# Shaping a minibinder to the helices and loops of YbaB

The surface covered here belongs to the DNA-binding protein YbaB from Micromonospora. It takes in a long N-terminal helix, a loop later in the chain and a helix near the C-terminus, with hydrophobic side chains lying among charged ones. A 79-residue minibinder with three helices sits against it.

Target sequence: MDHDAMRAYTDQLTVRFEKLRVEAAQVQGRVTAIRATATSPDGYVTVVVDHQGQVQRLDIDPRVYRRPDSKQLAETILETIRRAVADAGRQVTEAAGDDRLTALPANPFDLDLDAVFDEFDRRVETLPTEGSR

Starting binder: SFELFEELMLFGYRVVFLLHEEGLISDEEAEEAFEIFKELHEEVFKKGKSIKDAVRAYLKAMRKALKELMKKAKEIKKQ

In silico complex, binder last:
Amino acid sequence: MDHDAMRAYTDQLTVRFEKLRVEAAQVQGRVTAIRATATSPDGYVTVVVDHQGQVQRLDIDPRVYRRPDSKQLAETILETIRRAVADAGRQVTEAAGDDRLTALPANPFDLDLDAVFDEFDRRVETLPTEGSR
Amino acid sequence: SFELFEELMLFGYRVVFLLHEEGLISDEEAEEAFEIFKELHEEVFKKGKSIKDAVRAYLKAMRKALKELMKKAKEIKKQ
């Protein structure tokens, strides 16, 4: 690659920086705005979770008190939470949208940067040598 | 090619936005990280002999920059 081709390449990338930044912000904004709602089959328990699976709302219909059963209610709440968390995970995947994007965990401290960059390194070595298209 | 570089750039920006959305870095820290990514691009591609060599150098530099940003975020959370 001569200097003129390298210059053209870097100029093209400079123009793209703001577009890539905006795209990344839009993807992460969609992810962090996710709210997943699940309702028990009887309709008496509704749960809302955020993109990390943190419970934001728990609604229990007063009709559960007509036949009180604390063990059954607890089991229903836990199952409804599990379904809401699973749905949040599906929505996060859909909001990312592009199969080429490296998946990010909801908790940033679960991110293994070395594993990600090791994979990028392997992919770079498969790139064609200079002069390939 | 462009695809791999764009994936890397998107990954880096998304990590910065994730940290910011979680309150682990400030607006100013996020902006500084974006400027660092841009400056790394210019330095690496100015000195590189080929696109492949430039991408290798950029991967190494971005890896270091993101690890430092994550380390800072972890220290803030502990406090």
């Amino acid at each position: 690659m001569d200097h003129d081709a390298m210059r053209a390449y870097t100029d093209q990338l400079t123009v793209r920086f703001e577009k890539l930044r905006v795209e990344a912000a839009q993807v992460q904004g969609r992810v962090t705005a996710i709210r997943a709602t699940a309702t028990s089959p009887d309709g008496y328990v509704t749960v809302v979770v955020d993109h990390q699976g943190q419970v934001q709302r728990l609604d229990i219909d007063p009709r559960v008190y007509r036949r009180p059963d604390s063990k059954q209610l607890a089991e229903t709440i836990l199952e409804t939470i599990r379904r809401a968390v699973a749905d949040a995970g599906r929505q996060v995947t859909e909001a990312a949208g592009d199969d080429r994007l490296t998946a990010l965990p909801a908790n940033p401290f679960d991110l293994d940067l070395d594993a990600v960059f090791d994979e990028f390194d392997r992919r770079v070595e498969t790139l064609p040598t200079e002069g390939s298209r | 090619s462009f695809e791999l570089f764009e994936e890397l750039m998107l990954f880096g920006y998304r990590v910065v936005f994730l940290l910011h959305e979680e309150g682990l870095i400030s607006d100013e820290e996020a902006e500084e990280a974006f400027e660092i990514f841009k400056e790394l691009h210019e330095e690496v591609f100015k000195k590189g002999k080929s696109i492949k060599d430039a991408v290798r150098a950029y991967l190494k530099a971005m890896r270091k920059a993101l690890k430092e940003l994550m380390k800072k975020a972890k220290e803030i959370k502990k406090q």

All structures and effects on binding come from computational prediction, not laboratory measurement. Each design is built from, and compared with, the best sequence so far, called the parent sequence. Changes always refer to binder residues.

## Design 1: L10A+F45Y+K52S

With L10A+F45Y+K52S, predicted binding is weaker. In the binder's first helix, L10 rests against target L20, E23, A24 and L101, a patch that alanine hardly reaches. In the second helix, Y45 meets target M6 instead of Y9. In the third, S52 hydrogen-bonds to the backbone of target P128 but gives up lysine's hold on V124, E125 and L127. Any of these could contribute, and the parent sequence stays.

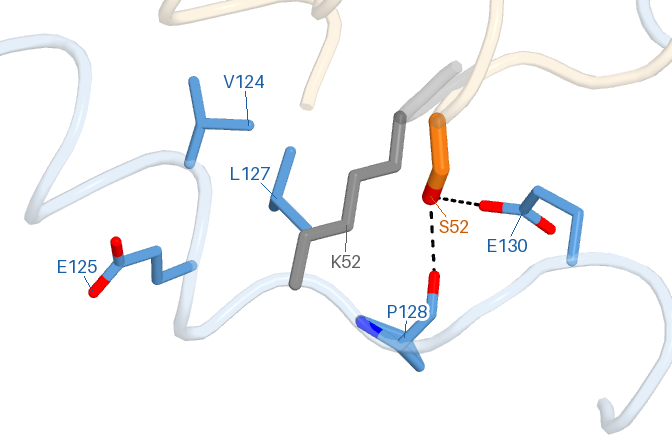
K52S near target V124, E125, L127 and P128, with the old side chain gray, the new one orange and target residues blue. Each close-up shows one of several predicted models, with close polar atoms joined by dashes; the text goes by what most predictions agree on, which may be fewer bonds.

## Design 2: E31D

E31D leaves predicted binding essentially unchanged. Glutamate in the second helix forms a salt bridge with target R21, while the shorter aspartate only grazes it. That bridge seems to add little, and the change is not kept.

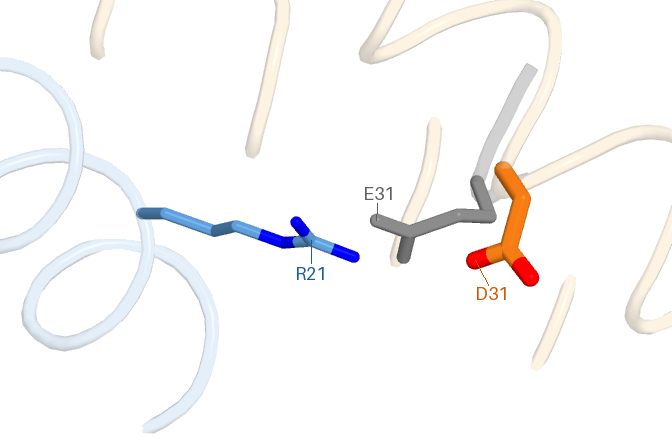
E31D beside target R21.

## Design 3: E6W+L10E+F11Y

Predicted affinity decreases with E6W+L10E+F11Y, all in the first helix. W6 lies against target Q12, L13 and R16, and the salt bridge to R16 passes from binder position 6 to E10. That glutamate loses leucine's contacts with target E23, A24 and L101. Y11 keeps most of phenylalanine's pocket but leaves target L111. Adding polar groups to mostly hydrophobic sites may explain the loss.

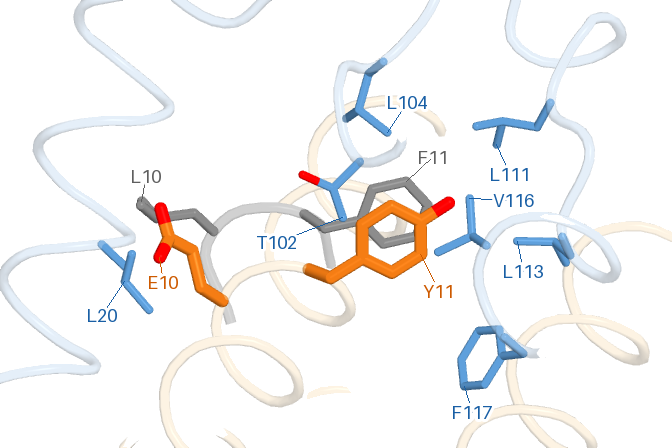
F11Y and L10E with target L20, T102, L104, L111, L113, V116 and F117.

## Design 4: E21D

For E21D, predicted binding is about the same. Near the end of the first helix, aspartate still touches target T32 but lacks glutamate's hydrogen bond to it. The bond appears dispensable, and the parent sequence remains the starting binder.

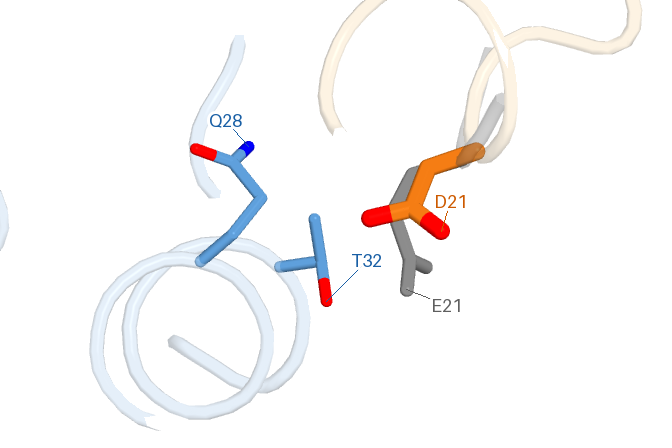
E21D near target Q28 and T32.

## Design 5: L8I+E21D+E22H

L8I+E21D+E22H makes predicted binding stronger. Binder D21 leaves target T32 and takes over the hydrogen bonds to H51 and Q52 previously made by binder E22. H22 bonds to the backbone of target A106 while staying against P108. Earlier in the helix, I8 keeps target F120 but loses F117.

E21D alone made no difference, so the gain probably needs at least one of its companions, perhaps through this exchange of polar partners. All three changes enter the parent sequence.

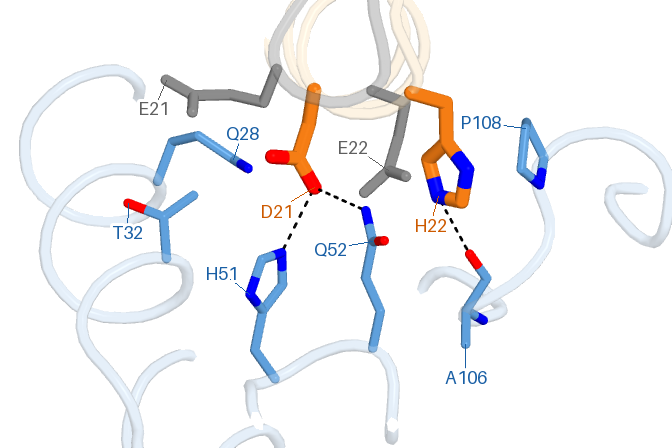
E22H and E21D among target T32, H51, Q52, A106 and P108.

## Design 6: L10I+L59K

Predicted affinity holds roughly level with L10I+L59K. Binder I10 stays on target L101 and touches L20 in place of A24. In the third helix, K59 adds a salt bridge to target D121 while its carbon chain lies along F117, F120 and V124. The cost of partly burying a charge may offset the new bridge. Neither change is retained.

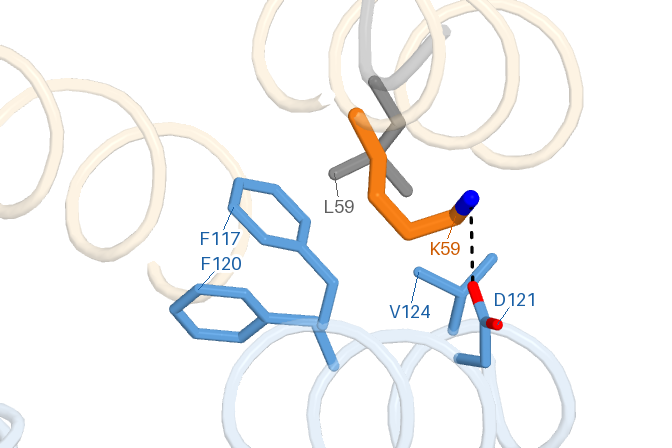
L59K with target F117, F120, D121 and V124.

## Design 7: D21F+E35R

The D21F+E35R design ranks worse in predicted binding. Phenylalanine cannot make aspartate's hydrogen bonds to target H51 and Q52, and settles against V31 and V92 instead. Binder F17 also loses target A25 and Q28. Position 35, in the second helix, has no consistent target contact as either residue, so position 21 is the likelier cause.

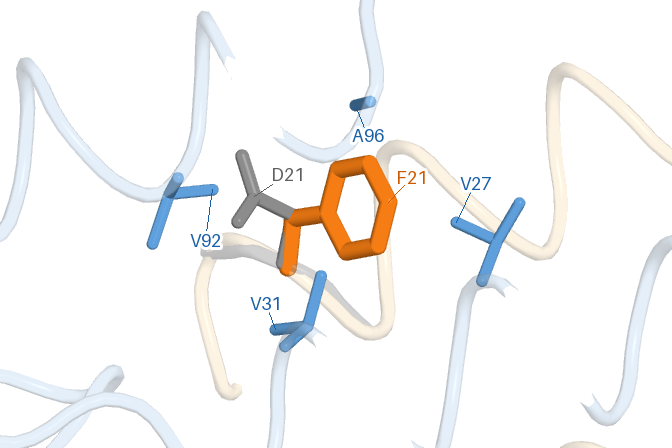
D21F near target V27, V31, V92 and A96, with the old binder laid onto the new pose.

## Design 8: D21E+F45K+K52Y

D21E+F45K+K52Y reduces predicted binding. Binder E21 keeps a hydrogen bond to target H51 and swaps Q52 for Q28. K45 gains a salt bridge to target D11 but abandons the ring's contacts with M6, Y9 and L13. Y52 touches target L127 and T129, losing lysine's backbone hydrogen bonds to E125 and L127. As in design 1, positions 45 and 52 change together, so their effects cannot be separated.

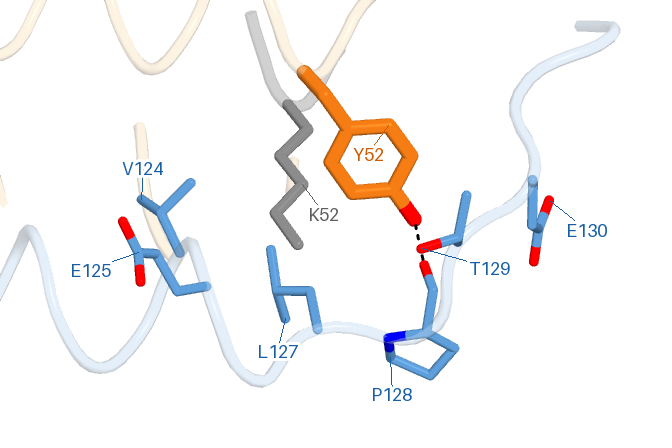
K52Y beside target V124, E125, L127 and T129.

## Design 9: E6A

E6A on its own lowers predicted affinity. Binder E6 pairs with target R16 and leans on L20, whereas alanine just brushes target F17. Binder Y13 also loses contacts, and binder E31 loses its bridge to target R21. Glutamate's charge and reach both plausibly help seat the first helix.

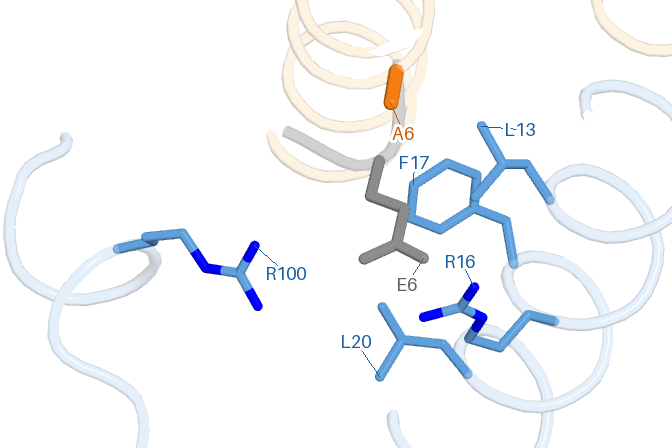
E6A near target L13, R16, F17 and L20.

## Design 10: L18M

Predicted binding is improved by L18M. This first-helix position touches target L104 and P108 both before and after, and contact with P108 shifts from binder L19 to binder L24. The contacts do not clearly explain the gain, though flexible, unbranched methionine may fit the loop more comfortably. M18 joins the parent sequence.

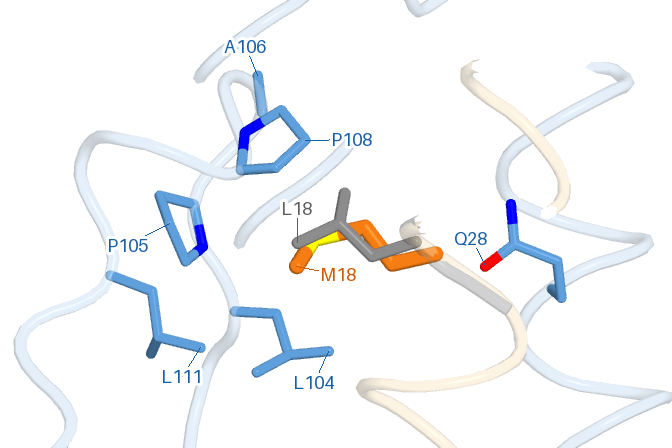
L18M against the target loop containing L104, P105, A106 and P108.

## Design 11: L10R+F11N

With L10R+F11N, predicted affinity decreases sharply. Binder F11 fills a pocket lined by target T102, L104, L111, L113, V116, F117 and F120, and asparagine reaches only F120. R10 makes just glancing contact with target L20, E23 and D99, where leucine was well seated. Stripping hydrophobic packing from adjacent central positions probably accounts for the size of the drop.

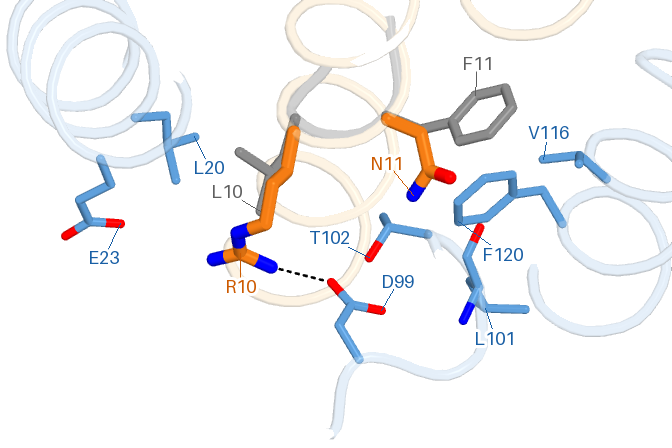
F11N and L10R with target L20, E23, L101, T102, V116 and F120.

## Design 12: R14N

R14N gives weaker predicted binding. From the middle of the first helix, arginine lies along target A24 and L104 and hydrogen-bonds to the T102 backbone. Asparagine loses all of this and bonds to target R100 instead. Arginine's long reach between the target's helix and loop seems to matter.

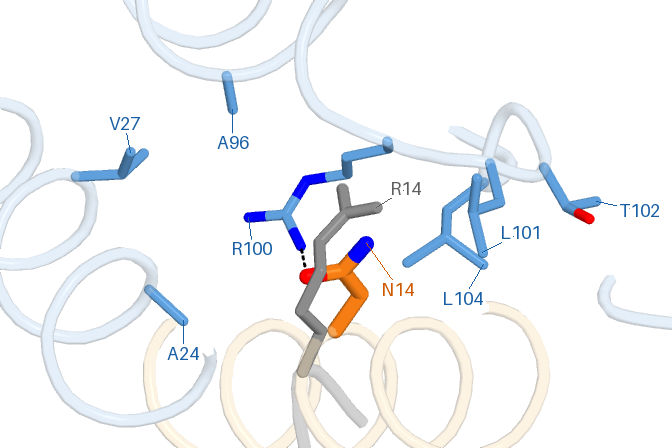
R14N among target A24, R100, T102 and L104.

## Design 13: L4G

Predicted binding is practically unchanged by L4G. Leucine near the binder's N-terminus touches target F120, R123 and V124, while glycine makes no lasting contact. This packing may be peripheral, or new contacts by binder F5, H41 and F45 may compensate. The parent sequence keeps L4.

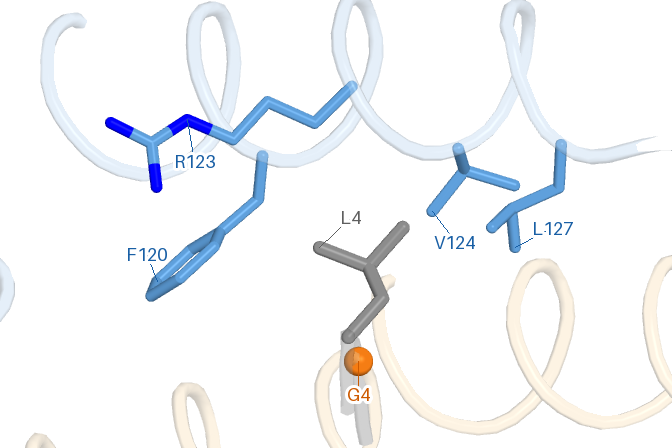
L4G beside target F120, R123, V124 and L127.

## Design 14: F2L+R14K

Predicted binding is much weaker for F2L+R14K. At the start of the first helix, L2 keeps target Y9, L13 and R16, losing only Q12. K14 stays on target L104 but loses A24 and the T102 backbone bond, and binder F11 also parts from T102. Together with R14N, this suggests that a positive charge cannot stand in for arginine's shape and hydrogen bonding, although F2L may share responsibility.

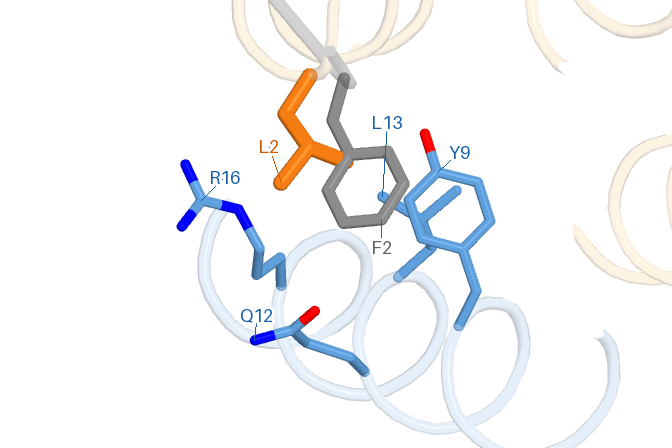
F2L with target Y9, Q12, L13 and R16.

## Design 15: F17S+K77Y

F17S+K77Y brings a decrease in predicted affinity. The binder's F17 ring spreads over target R21, A24, A25 and Q28, while serine touches only Q28. At the end of the third helix, Y77 meets target F109 just as lysine does. The lost coverage at binder position 17 is the more likely explanation.

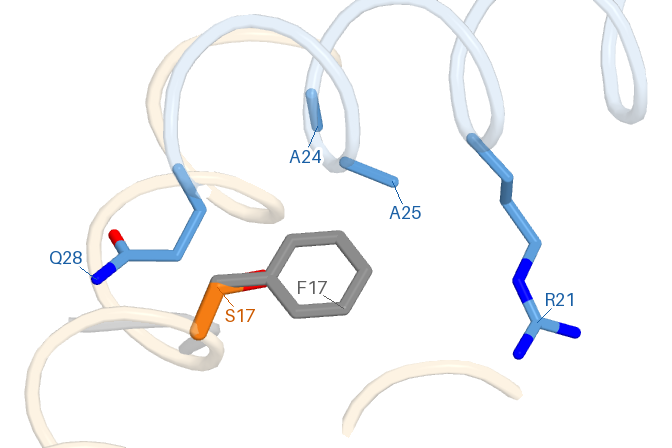
F17S facing target R21, A24, A25 and Q28.

## Design 16: E7D+I8V

Predicted affinity increases with E7D+I8V. In the first helix, D7 keeps glutamate's salt bridge to target R123 and adds one to R100. V8 touches target F117 as well as F120, where isoleucine meets only F120. Shorter side chains may let this turn nestle closer, though neither change is tested alone. Both pass into the parent sequence.

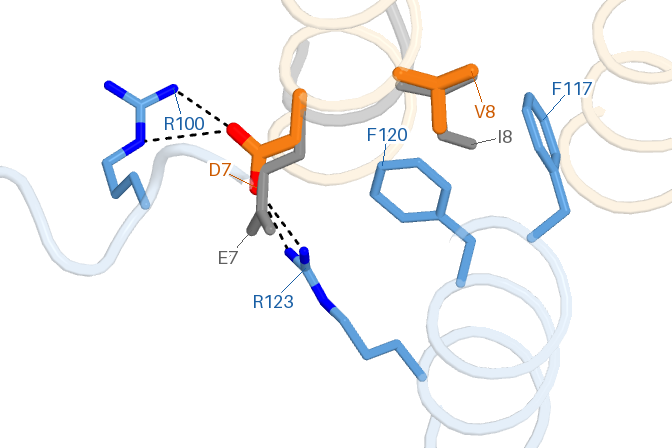
E7D and I8V with target R100, F117, F120 and R123.

## Design 17: F2Q+M9F+K74R

Predicted binding is reduced for F2Q+M9F+K74R. Binder Q2 keeps target Y9 but loses M6. Binder F9 touches target F17 and L20, as methionine does, and R74 in the third helix stays on target F109. With such similar contacts the cause is unclear, though losing the ring at position 2 is one candidate.

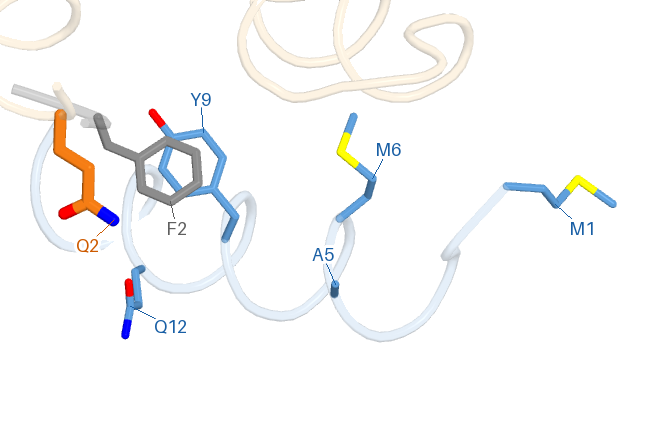
F2Q near target A5, M6, Y9 and Q12.

## Design 18: R14Y+R63K

R14Y+R63K ranks worse for predicted affinity. Binder Y14 keeps target A24 and L104, adds L101 and hydrogen-bonds to D98. Like asparagine and lysine here, however, it lacks the T102 backbone bond. In the third helix, K63 retains the salt bridge to target D114 but loses arginine's bridges to D118 and D121. Either loss could outweigh the added packing.

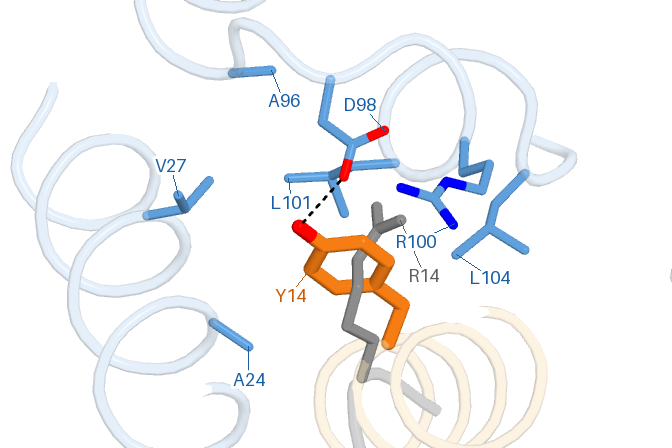
R14Y among target A24, D98, L101 and L104.

## The resulting binder

Design 16 is the best overall, carrying E7D+L8V+L18M+E21D+E22H relative to the start. Its predicted binding is far stronger than the starting binder's, and its interface is modelled with confidence.

Final binder: SFELFEDVMLFGYRVVFMLHDHGLISDEEAEEAFEIFKELHEEVFKKGKSIKDAVRAYLKAMRKALKELMKKAKEIKKQ

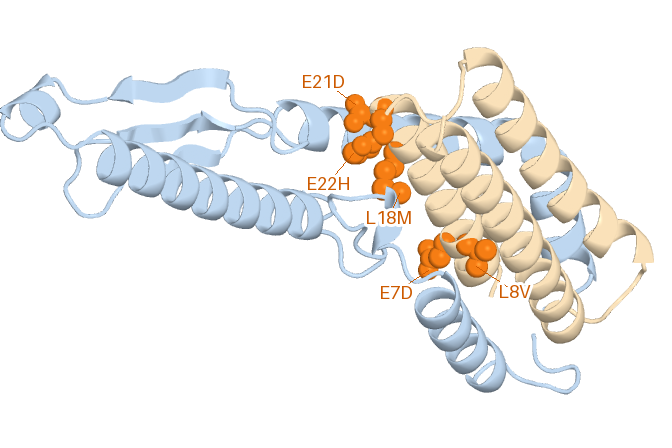
The whole final complex, with the target pale blue, the binder pale orange and side chains that differ from the start shown as orange spheres.

## What the predictions favor against YbaB

The predictions favor a hydrophobic center on the binder's first helix. F11 fills the pocket between the target's loop and C-terminal helix, with an aliphatic residue at position 10 and a broad ring at 17 facing the target's N-terminal helix. Methionine at 18 suits target L104 and P108. Valine at 8, against target F117 and F120, is favored together with D7.

Around this center, polar side chains need the appropriate reach. Binder R14 bonds to the target's T102 backbone, and every design replacing it loses predicted affinity. Acidic binder residues meet target arginines, E6 with R16 and D7 with R100 and R123. Binder D21 and H22 engage target H51, Q52 and the A106 backbone. On evidence from combined changes only, F2, F45, K52 and R63 are also worth keeping, the last two facing the target's acidic C-terminal helix.

The predictions argue against small or polar replacements at binder positions 10, 11 and 17, alanine at 6, and exchanging the hydrogen bonds at 21 for aromatic bulk. Binder positions 4 and 31 tolerate the shorter residues tried, and an added salt bridge, as at 59, does not by itself guarantee stronger predicted binding.